Client: The target is a protein-tyrosine-phosphatase from Polynucleobacter: MYRILVICTANICRSPVGQVFLERFLQNQKVQVDSAGTLALNGNVADATMQELLTERGYSNITTHRSQALMPSLIQKYDLLLCMTDEHRNQVTKMSPIATGKVKLFGHWDQQAQVLDPIGGPRVEYESSVEQIEKLSKLWADKLIQLGVCA

The starting design is an 83-residue minibinder: DYYYYDYYKYYGSKDPKIRRIIYLIYQFISSVRTEIIFAFAEAIDKAEKGGDPEEIEKIISKAAVAIEELMENFARELEEALA

Computed backbone of the complex, before any changes:
Amino acid sequence: MYRILVICTANICRSPVGQVFLERFLQNQKVQVDSAGTLALNGNVADATMQELLTERGYSNITTHRSQALMPSLIQKYDLLLCMTDEHRNQVTKMSPIATGKVKLFGHWDQQAQVLDPIGGPRVEYESSVEQIEKLSKLWADKLIQLGVCA
Amino acid sequence: DYYYYDYYKYYGSKDPKIRRIIYLIYQFISSVRTEIIFAFAEAIDKAEKGGDPEEIEKIISKAAVAIEELMENFARELEEALA
Repeated sequence: MYRILVICTANICRSPVGQVFLERFLQNQKVQVDSAGTLALNGNVADATMQELLTERGYSNITTHRSQALMPSLIQKYDLLLCMTDEHRNQVTKMSPIATGKVKLFGHWDQQAQVLDPIGGPRVEYESSVEQIEKLSKLWADKLIQLGVCA
Repeated sequence: DYYYYDYYKYYGSKDPKIRRIIYLIYQFISSVRTEIIFAFAEAIDKAEKGGDPEEIEKIISKAAVAIEELMENFARELEEALA
């Protein structure tokens, strides 16, 4: 079982969306996808706007998401950690320097693209974020399948 | 496979020092393997898109530097665990 952890700050907006898309694109693979936040509280639901957007696109499983805090003990359980931004990557590598080699950007295959926080912006910024995360999730899924790491 | 792998990760030894050492070895190997695999994937992508040899060499060199840093971190943490 190949284990992937998607990471943002609060684990309510960006990383749950990334988890949902990766789960979909890797649904026929031996993969477990989870998400966590560098400053998350446990037990919060996903952002309401993101729930609406994903449900409209047929991904109602976002509504079952509950946030969790990133901890060193959680990092050790995963084969690949995918961070929305360089700041998140730095926070994760500071928590566990020995794990740095398995920490990558969600945007790794798109010139290290940063997935910025849409919170506080208009709905169109949330929609753009969903489209970006979907694209990046597909790039990751295709690469992981091509490399056979989750067969 | 999964059962055997989980056994080594969690049940390899009841001695806390030995468990710490096994943990460090596993994390180091997992990190190095991941660096190599994705550096190769990136280099192959660049070559297929007509990237010049200098760009490909930079990708490999960056991965080599990252692996060297992992080795230094591993050696340091291993020394502390053995103390």

Where do they meet?

Consultant: The binder's second helix lies across the target, from Gln76 and Ile98, past Gly101, Lys102 and Lys104, to a hydrophobic patch around Trp109, Trp140 and Leu147. Its third helix also reaches target Ile98. Every structure and binding effect here is computed, not measured.

Client: The first mutant has Y7W and S30T. Binder Tyr7 has no lasting target contact, and Ser30 grazes target Asp79 and Lys102. What happens?

Consultant: Predicted affinity falls. Thr30 hydrogen-bonds to target Lys102 and Trp7 stays off the interface, while binder Leu70 loses target Ile98. Neither replacement can be blamed individually.

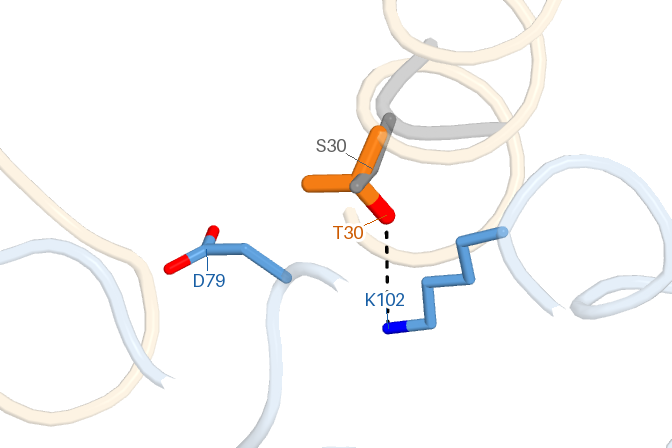
S30T beside target Asp79 and Lys102, with the old side chain gray, the new one orange and target residues blue. Each close-up shows one of several predicted models, with close polar atoms joined by dashes; the description keeps to bonds found in a majority of the models.

Client: What about A41L with N73I? Ala41 rests on target Trp109 and Leu147, and Asn73 brushes target Pro97 and Ile98.

Consultant: The prediction is essentially unchanged, so we keep the starting design. Leu41 adds target Lys143, and Ile73 packs against Pro97 and Ile98. The extra contacts may be worth little, or the two effects may cancel.

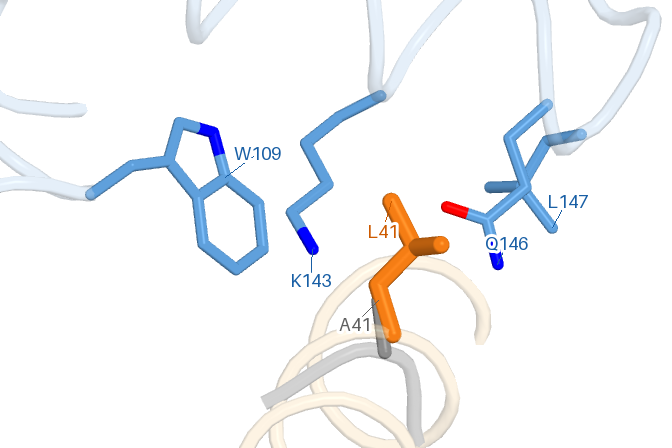
A41L with target Trp109, Lys143, Gln146 and Leu147.

Client: And A41L with E69N, where Glu69 has no consistent contact with the target?

Consultant: That comes out far behind in the prediction. Leu41 touches the same residues as alanine, and Asn69 stays clear. Binder Phe38 trades target Leu147 for Lys104, and Leu70 loses target Ile98. The binder may be sitting differently, but leucine was also in the neutral mutant, so the cause is unclear.

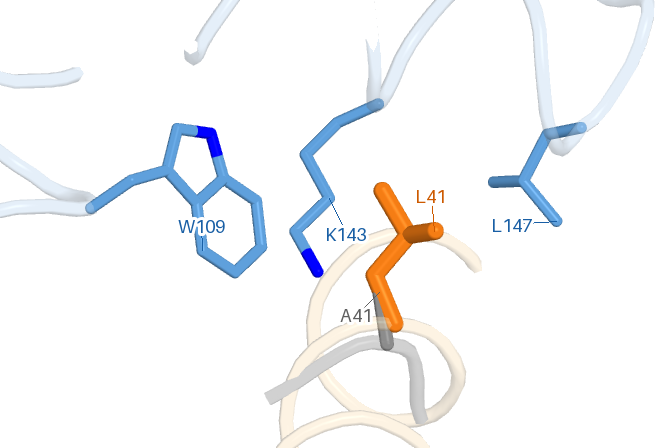
A41L with target Trp109, Lys143 and Leu147.

Client: Next is F38V. Phe38 lies against target Leu80, Trp109, Trp140, Leu144 and Leu147.

Consultant: It is predicted to strengthen binding, and becomes the best design so far. Val38 keeps both tryptophans and meets target Lys104 and His108. Binder Glu42 now hydrogen-bonds to His108 and leans on Trp109, although Phe28 and Leu70 leave target Ile98. The smaller side chain plausibly lets this end of the helix settle more comfortably.

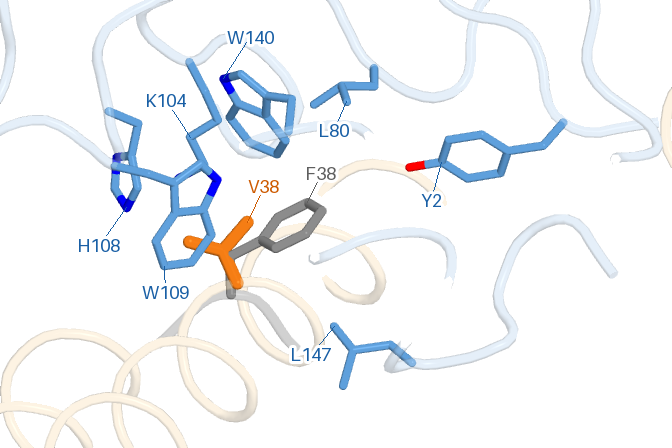
F38V among target Tyr2, Leu80, Lys104, His108, Trp109, Trp140 and Leu147.

Client: On that design, what does S30T do alone? Ser30 only skims target Tyr78, Asp79 and Lys102.

Consultant: Predicted affinity rises, so Thr30 is carried forward with Val38. It hydrogen-bonds to target Lys102, and binder Thr34 gains target Lys104. Threonine's methyl group may help orient the hydroxyl. The earlier loss could therefore reflect Y7W or the different background.

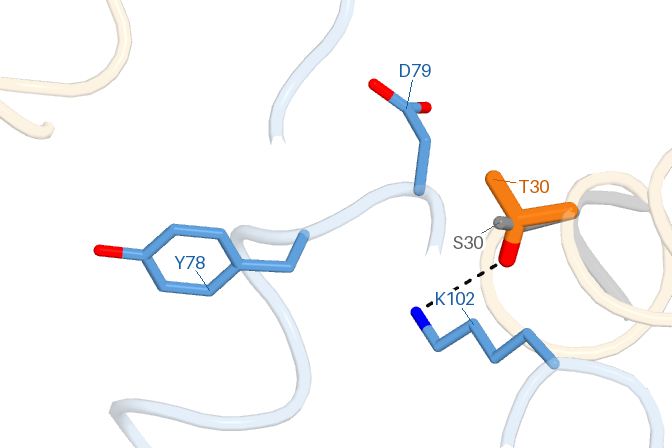
S30T near target Tyr78, Asp79 and Lys102.

Client: How about E48D with E77D? Glu48 lightly touches target Gln146, and Glu77 target Ile98.

Consultant: The pair is predicted to impair binding. Asp48 loses its contact, Asp77 still grazes Ile98, and binder Ala41 leaves target Lys143. Aspartate keeps the charge but is shorter and less suited to helices, which may matter at either position.

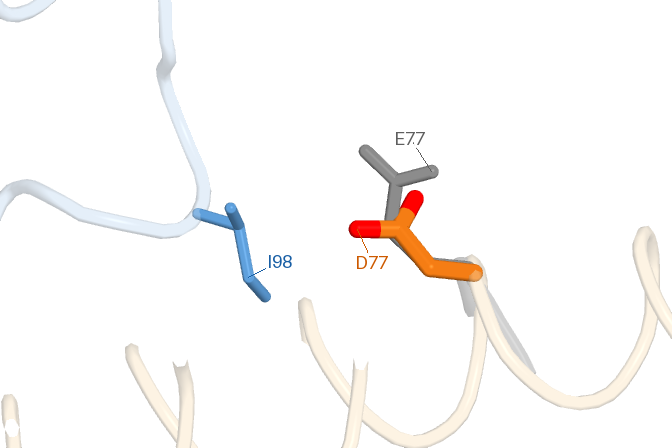
E77D beside target Ile98.

Client: Then L24F with V38Y? Leu24 sits against target Ile98, and Val38 against target His108 and Trp109.

Consultant: This mutant is much less likely to bind, by the model. Phe24 hardly reaches Ile98. Tyr38 hydrogen-bonds to target Tyr2 and contacts Trp109, Trp140 and Leu147, but binder Thr30 and Thr34 lose their hydrogen bonds to target Lys102 and the Asp79 backbone. A ring at 38 may displace the helix, consistent with the phenylalanine result, though Phe24 could contribute.

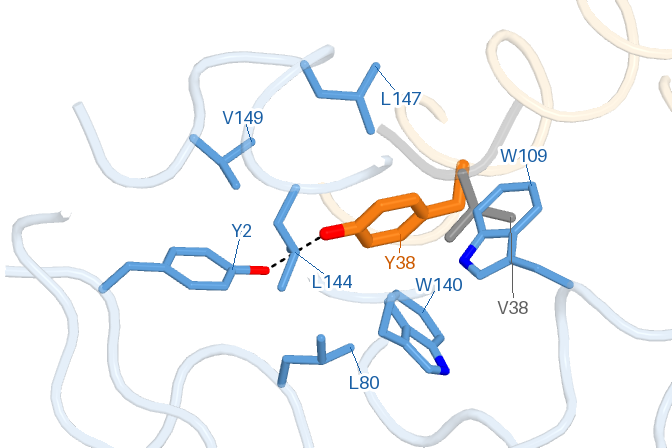
V38Y among target Tyr2, Leu80, Trp109, Trp140, Leu144, Leu147 and Val149.

Client: And Q27M with V38R? Gln27 contacts target Gln76 and Ile98 and hydrogen-bonds to Lys102, while Val38 meets target His108 and Trp109.

Consultant: Predicted affinity falls sharply. The complex is too uncertain for its contacts to be read. A long, positive arginine seems ill suited to a hydrophobic patch beside target Lys104, but its effect cannot be separated from methionine's.

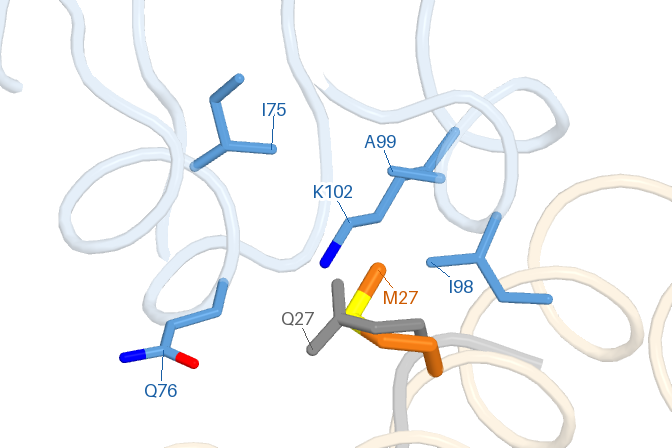
Q27M laid onto the earlier design's pose, with target Ile75, Gln76, Ile98, Ala99 and Lys102.

Client: What of E48D with F74Y? Glu48 brushes target Gln146, and Phe74 just reaches target Ile98.

Consultant: They come out behind in the prediction. Tyr74 adds no contact, Asp48 loses Gln146, and binder Ala41 again leaves target Lys143. Since both mutants containing E48D show these losses, suspicion falls on it, without proof.

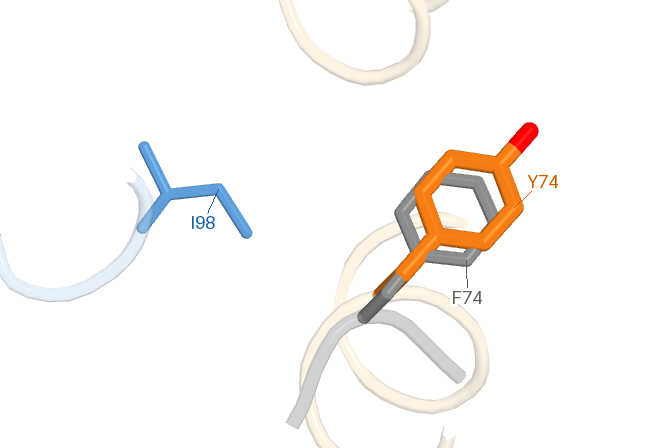
F74Y beside target Ile98.

Client: Now L70M. Leu70 rests against target Gly101.

Consultant: The model expects it to weaken binding. Met70 still touches Gly101, but binder Thr34 and Glu35 no longer do, and Thr34 also loses target Lys104. Gains elsewhere, including a salt bridge from binder Arg33 to target Asp79, do not compensate. The longer side chain may disturb the close fit around the glycine.

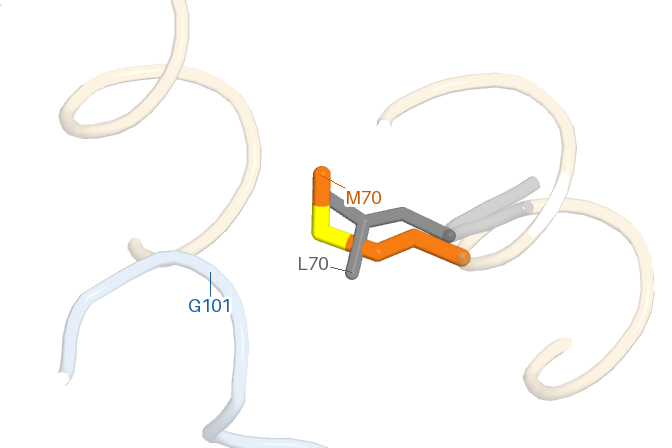
L70M beside target Gly101.

Client: What does R33L do? Arg33 lies against target Tyr2.

Consultant: Binding becomes less likely, by the model. Leu33 makes no lasting target contact. Arginine probably suits this spot because it is long enough to reach the tyrosine and carries a positive charge near target Asp79.

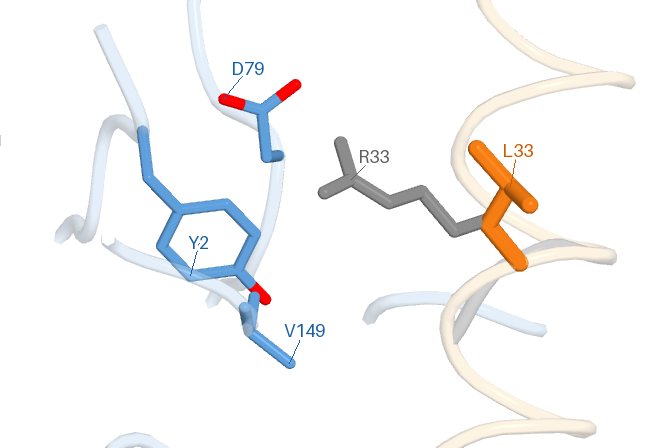
R33L with target Tyr2, Asp79 and Val149.

Client: And I44K? Ile44 makes glancing contact with target Gln146 and Leu147.

Consultant: Here predicted affinity falls. Lys44 only grazes Gln146, and binder Ala41 shifts from target Lys143 to Leu147. Lysine may remove a little hydrophobic cover while bringing positive charge near Lys143.

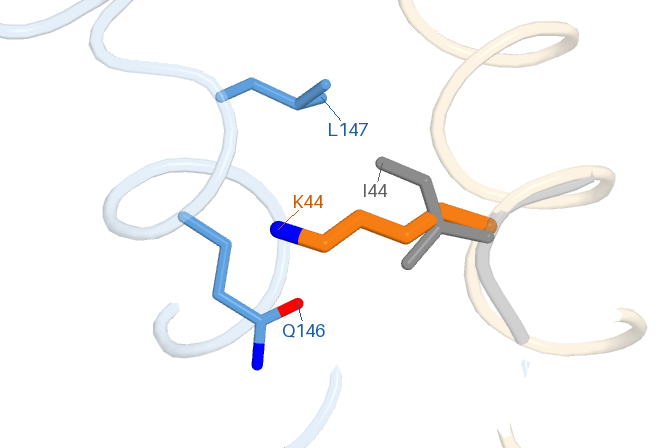
I44K near target Gln146 and Leu147.

Client: Take S31L with E42T. Ser31 hydrogen-bonds to the backbone of target Ile98 and touches Gly101. Glu42 hydrogen-bonds to target His108 and leans on Trp109.

Consultant: The pair is predicted to impair binding severely, and no reliable arrangement of the complex emerges. Leucine cannot make serine's hydrogen bond, and threonine is probably too short to make glutamate's. Either or both could be responsible.

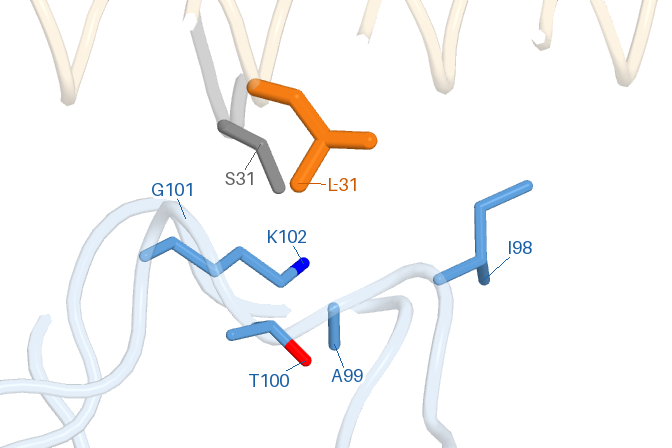
S31L with target Ile98, Ala99, Thr100, Gly101 and Lys102.

Client: What about E42I by itself, at that same position against target His108 and Trp109?

Consultant: It comes out far behind in the prediction. Ile42 retains Trp109 but loses the hydrogen bond to His108. That suggests the polar tip matters, and that hydrophobic contact alone cannot replace it.

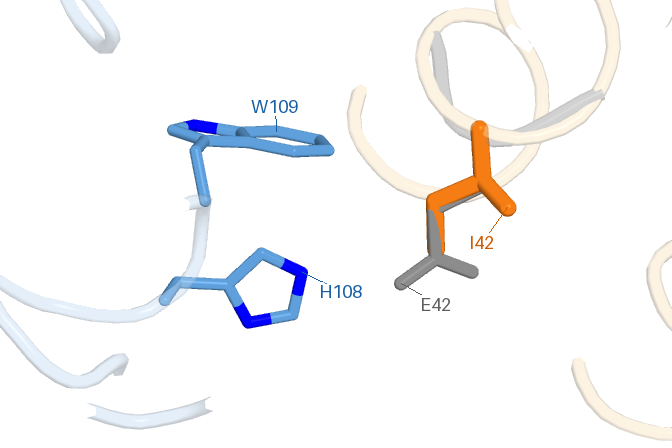
E42I beside target His108 and Trp109.

Client: And A41S? Ala41 sits against target Trp109 and Lys143.

Consultant: Predicted affinity falls steeply. Ser41 touches the same residues, so the contacts do not explain it. Perhaps burying an unpaired hydroxyl is costly, and serine also favors helices less than alanine does.

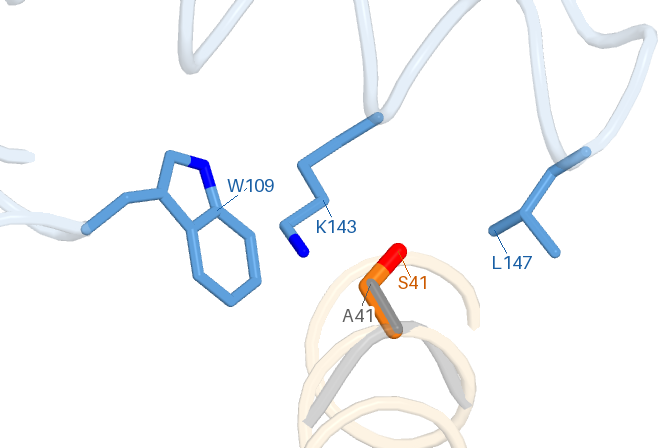
A41S with target Trp109, Lys143 and Leu147.

Client: What happens with Q27G and N73I? Gln27 touches target Gln76 and Ile98 and hydrogen-bonds to Lys102, while Asn73 skims target Pro97 and Ile98.

Consultant: Together they are predicted to improve binding, giving a new best design so far. Gly27 gives up most of glutamine's contacts, but Ile73 packs against Pro97 and Ile98. Binder Phe28 regains Ile98, and Tyr23 meets target Pro72 and hydrogen-bonds to its backbone. Glycine may make room while isoleucine adds hydrophobic contact, but neither is tested alone.

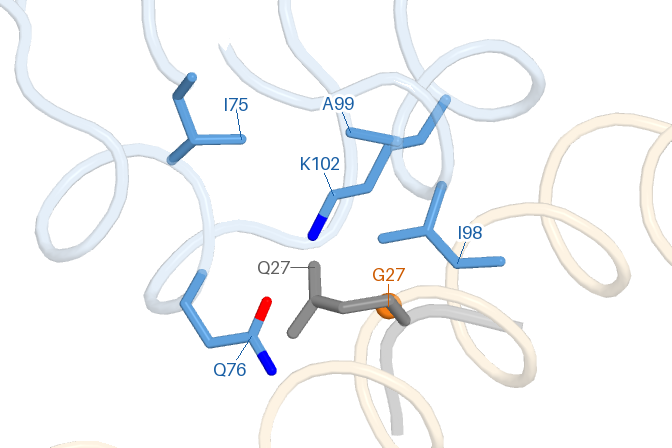
Q27G with target Ile75, Gln76, Ile98, Ala99 and Lys102.

Client: And Y26F with S31N? Tyr26 lies on target Gln76, and Ser31 hydrogen-bonds to the backbone of target Ile98, Ala99 and Gly101.

Consultant: This mutant is far less likely to bind, by the model. Phe26 loses Gln76. Asn31 still bonds to the target backbone, at Ile98, Gly101 and Lys102, but binder Tyr23 loses target Pro72 and Ser96. Asparagine's extra bulk may shift the helix, or the missing tyrosine hydroxyl may matter.

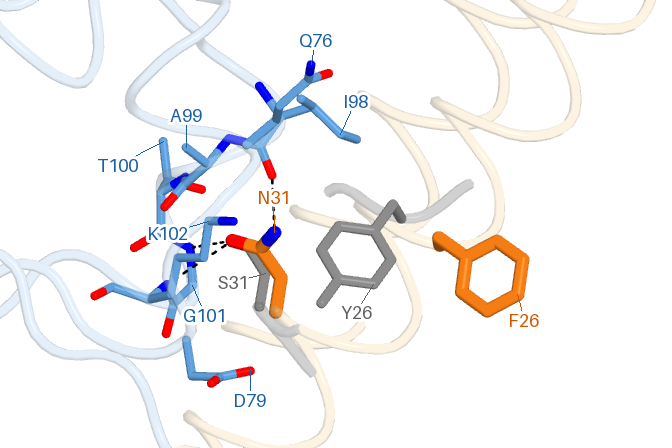
S31N and Y26F with target Gln76, Asp79, Ile98, Ala99, Thr100, Gly101 and Lys102.

Client: Which design is best overall?

Consultant: The one carrying Q27G, S30T, F38V and N73I. It comes out far ahead of the start in the prediction, with a confidently modelled interface.

Its sequence is: DYYYYDYYKYYGSKDPKIRRIIYLIYGFITSVRTEIIVAFAEAIDKAEKGGDPEEIEKIISKAAVAIEELMEIFARELEEALA

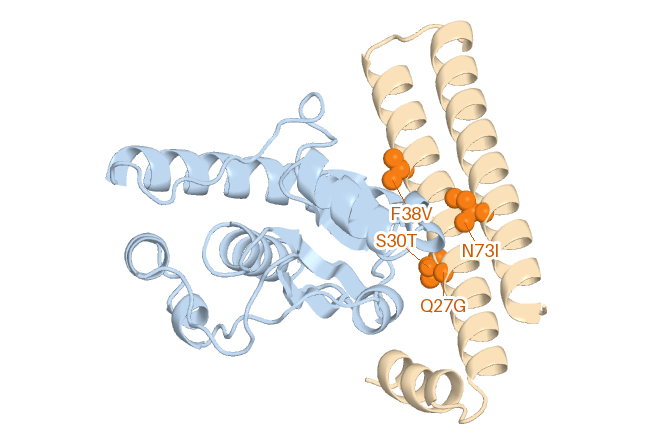
The whole final complex, with the target pale blue, the binder pale orange and side chains that differ from the start as orange spheres.

Client: So what does this target want from a binder?

Consultant: The predictions favor a closely fitted helix with compact side chains along its middle. At target Trp109, that means valine at binder position 38 and alanine at 41, with Glu42 reaching target His108. Along the target stretch from Ile98 to Lys102, the favored design uses small hydroxyl side chains, Thr30 and Ser31, with Thr34 and Leu70 against Gly101.

It also surrounds target Ile98 with binder Tyr23, Leu24, Phe28, Ile73 and Phe74, though Ile73 and Gly27 are supported only as a pair. Long, charged side chains serve the edges: binder Arg33 meets target Tyr2 and Asp79, Glu35 meets Lys104, Asp45 meets Lys143, and Glu48 meets Gln146.

The predictions argue against phenylalanine at 38, serine at 41, isoleucine at 42, leucine at 33, lysine at 44 and methionine at 70. Paired replacements cast less certain doubt on tyrosine or arginine at 38, larger residues at 31 and aspartate at 48. Added bulk is not reliably rewarded here, so judge each side chain by what happens to its neighbors' contacts as well as its own.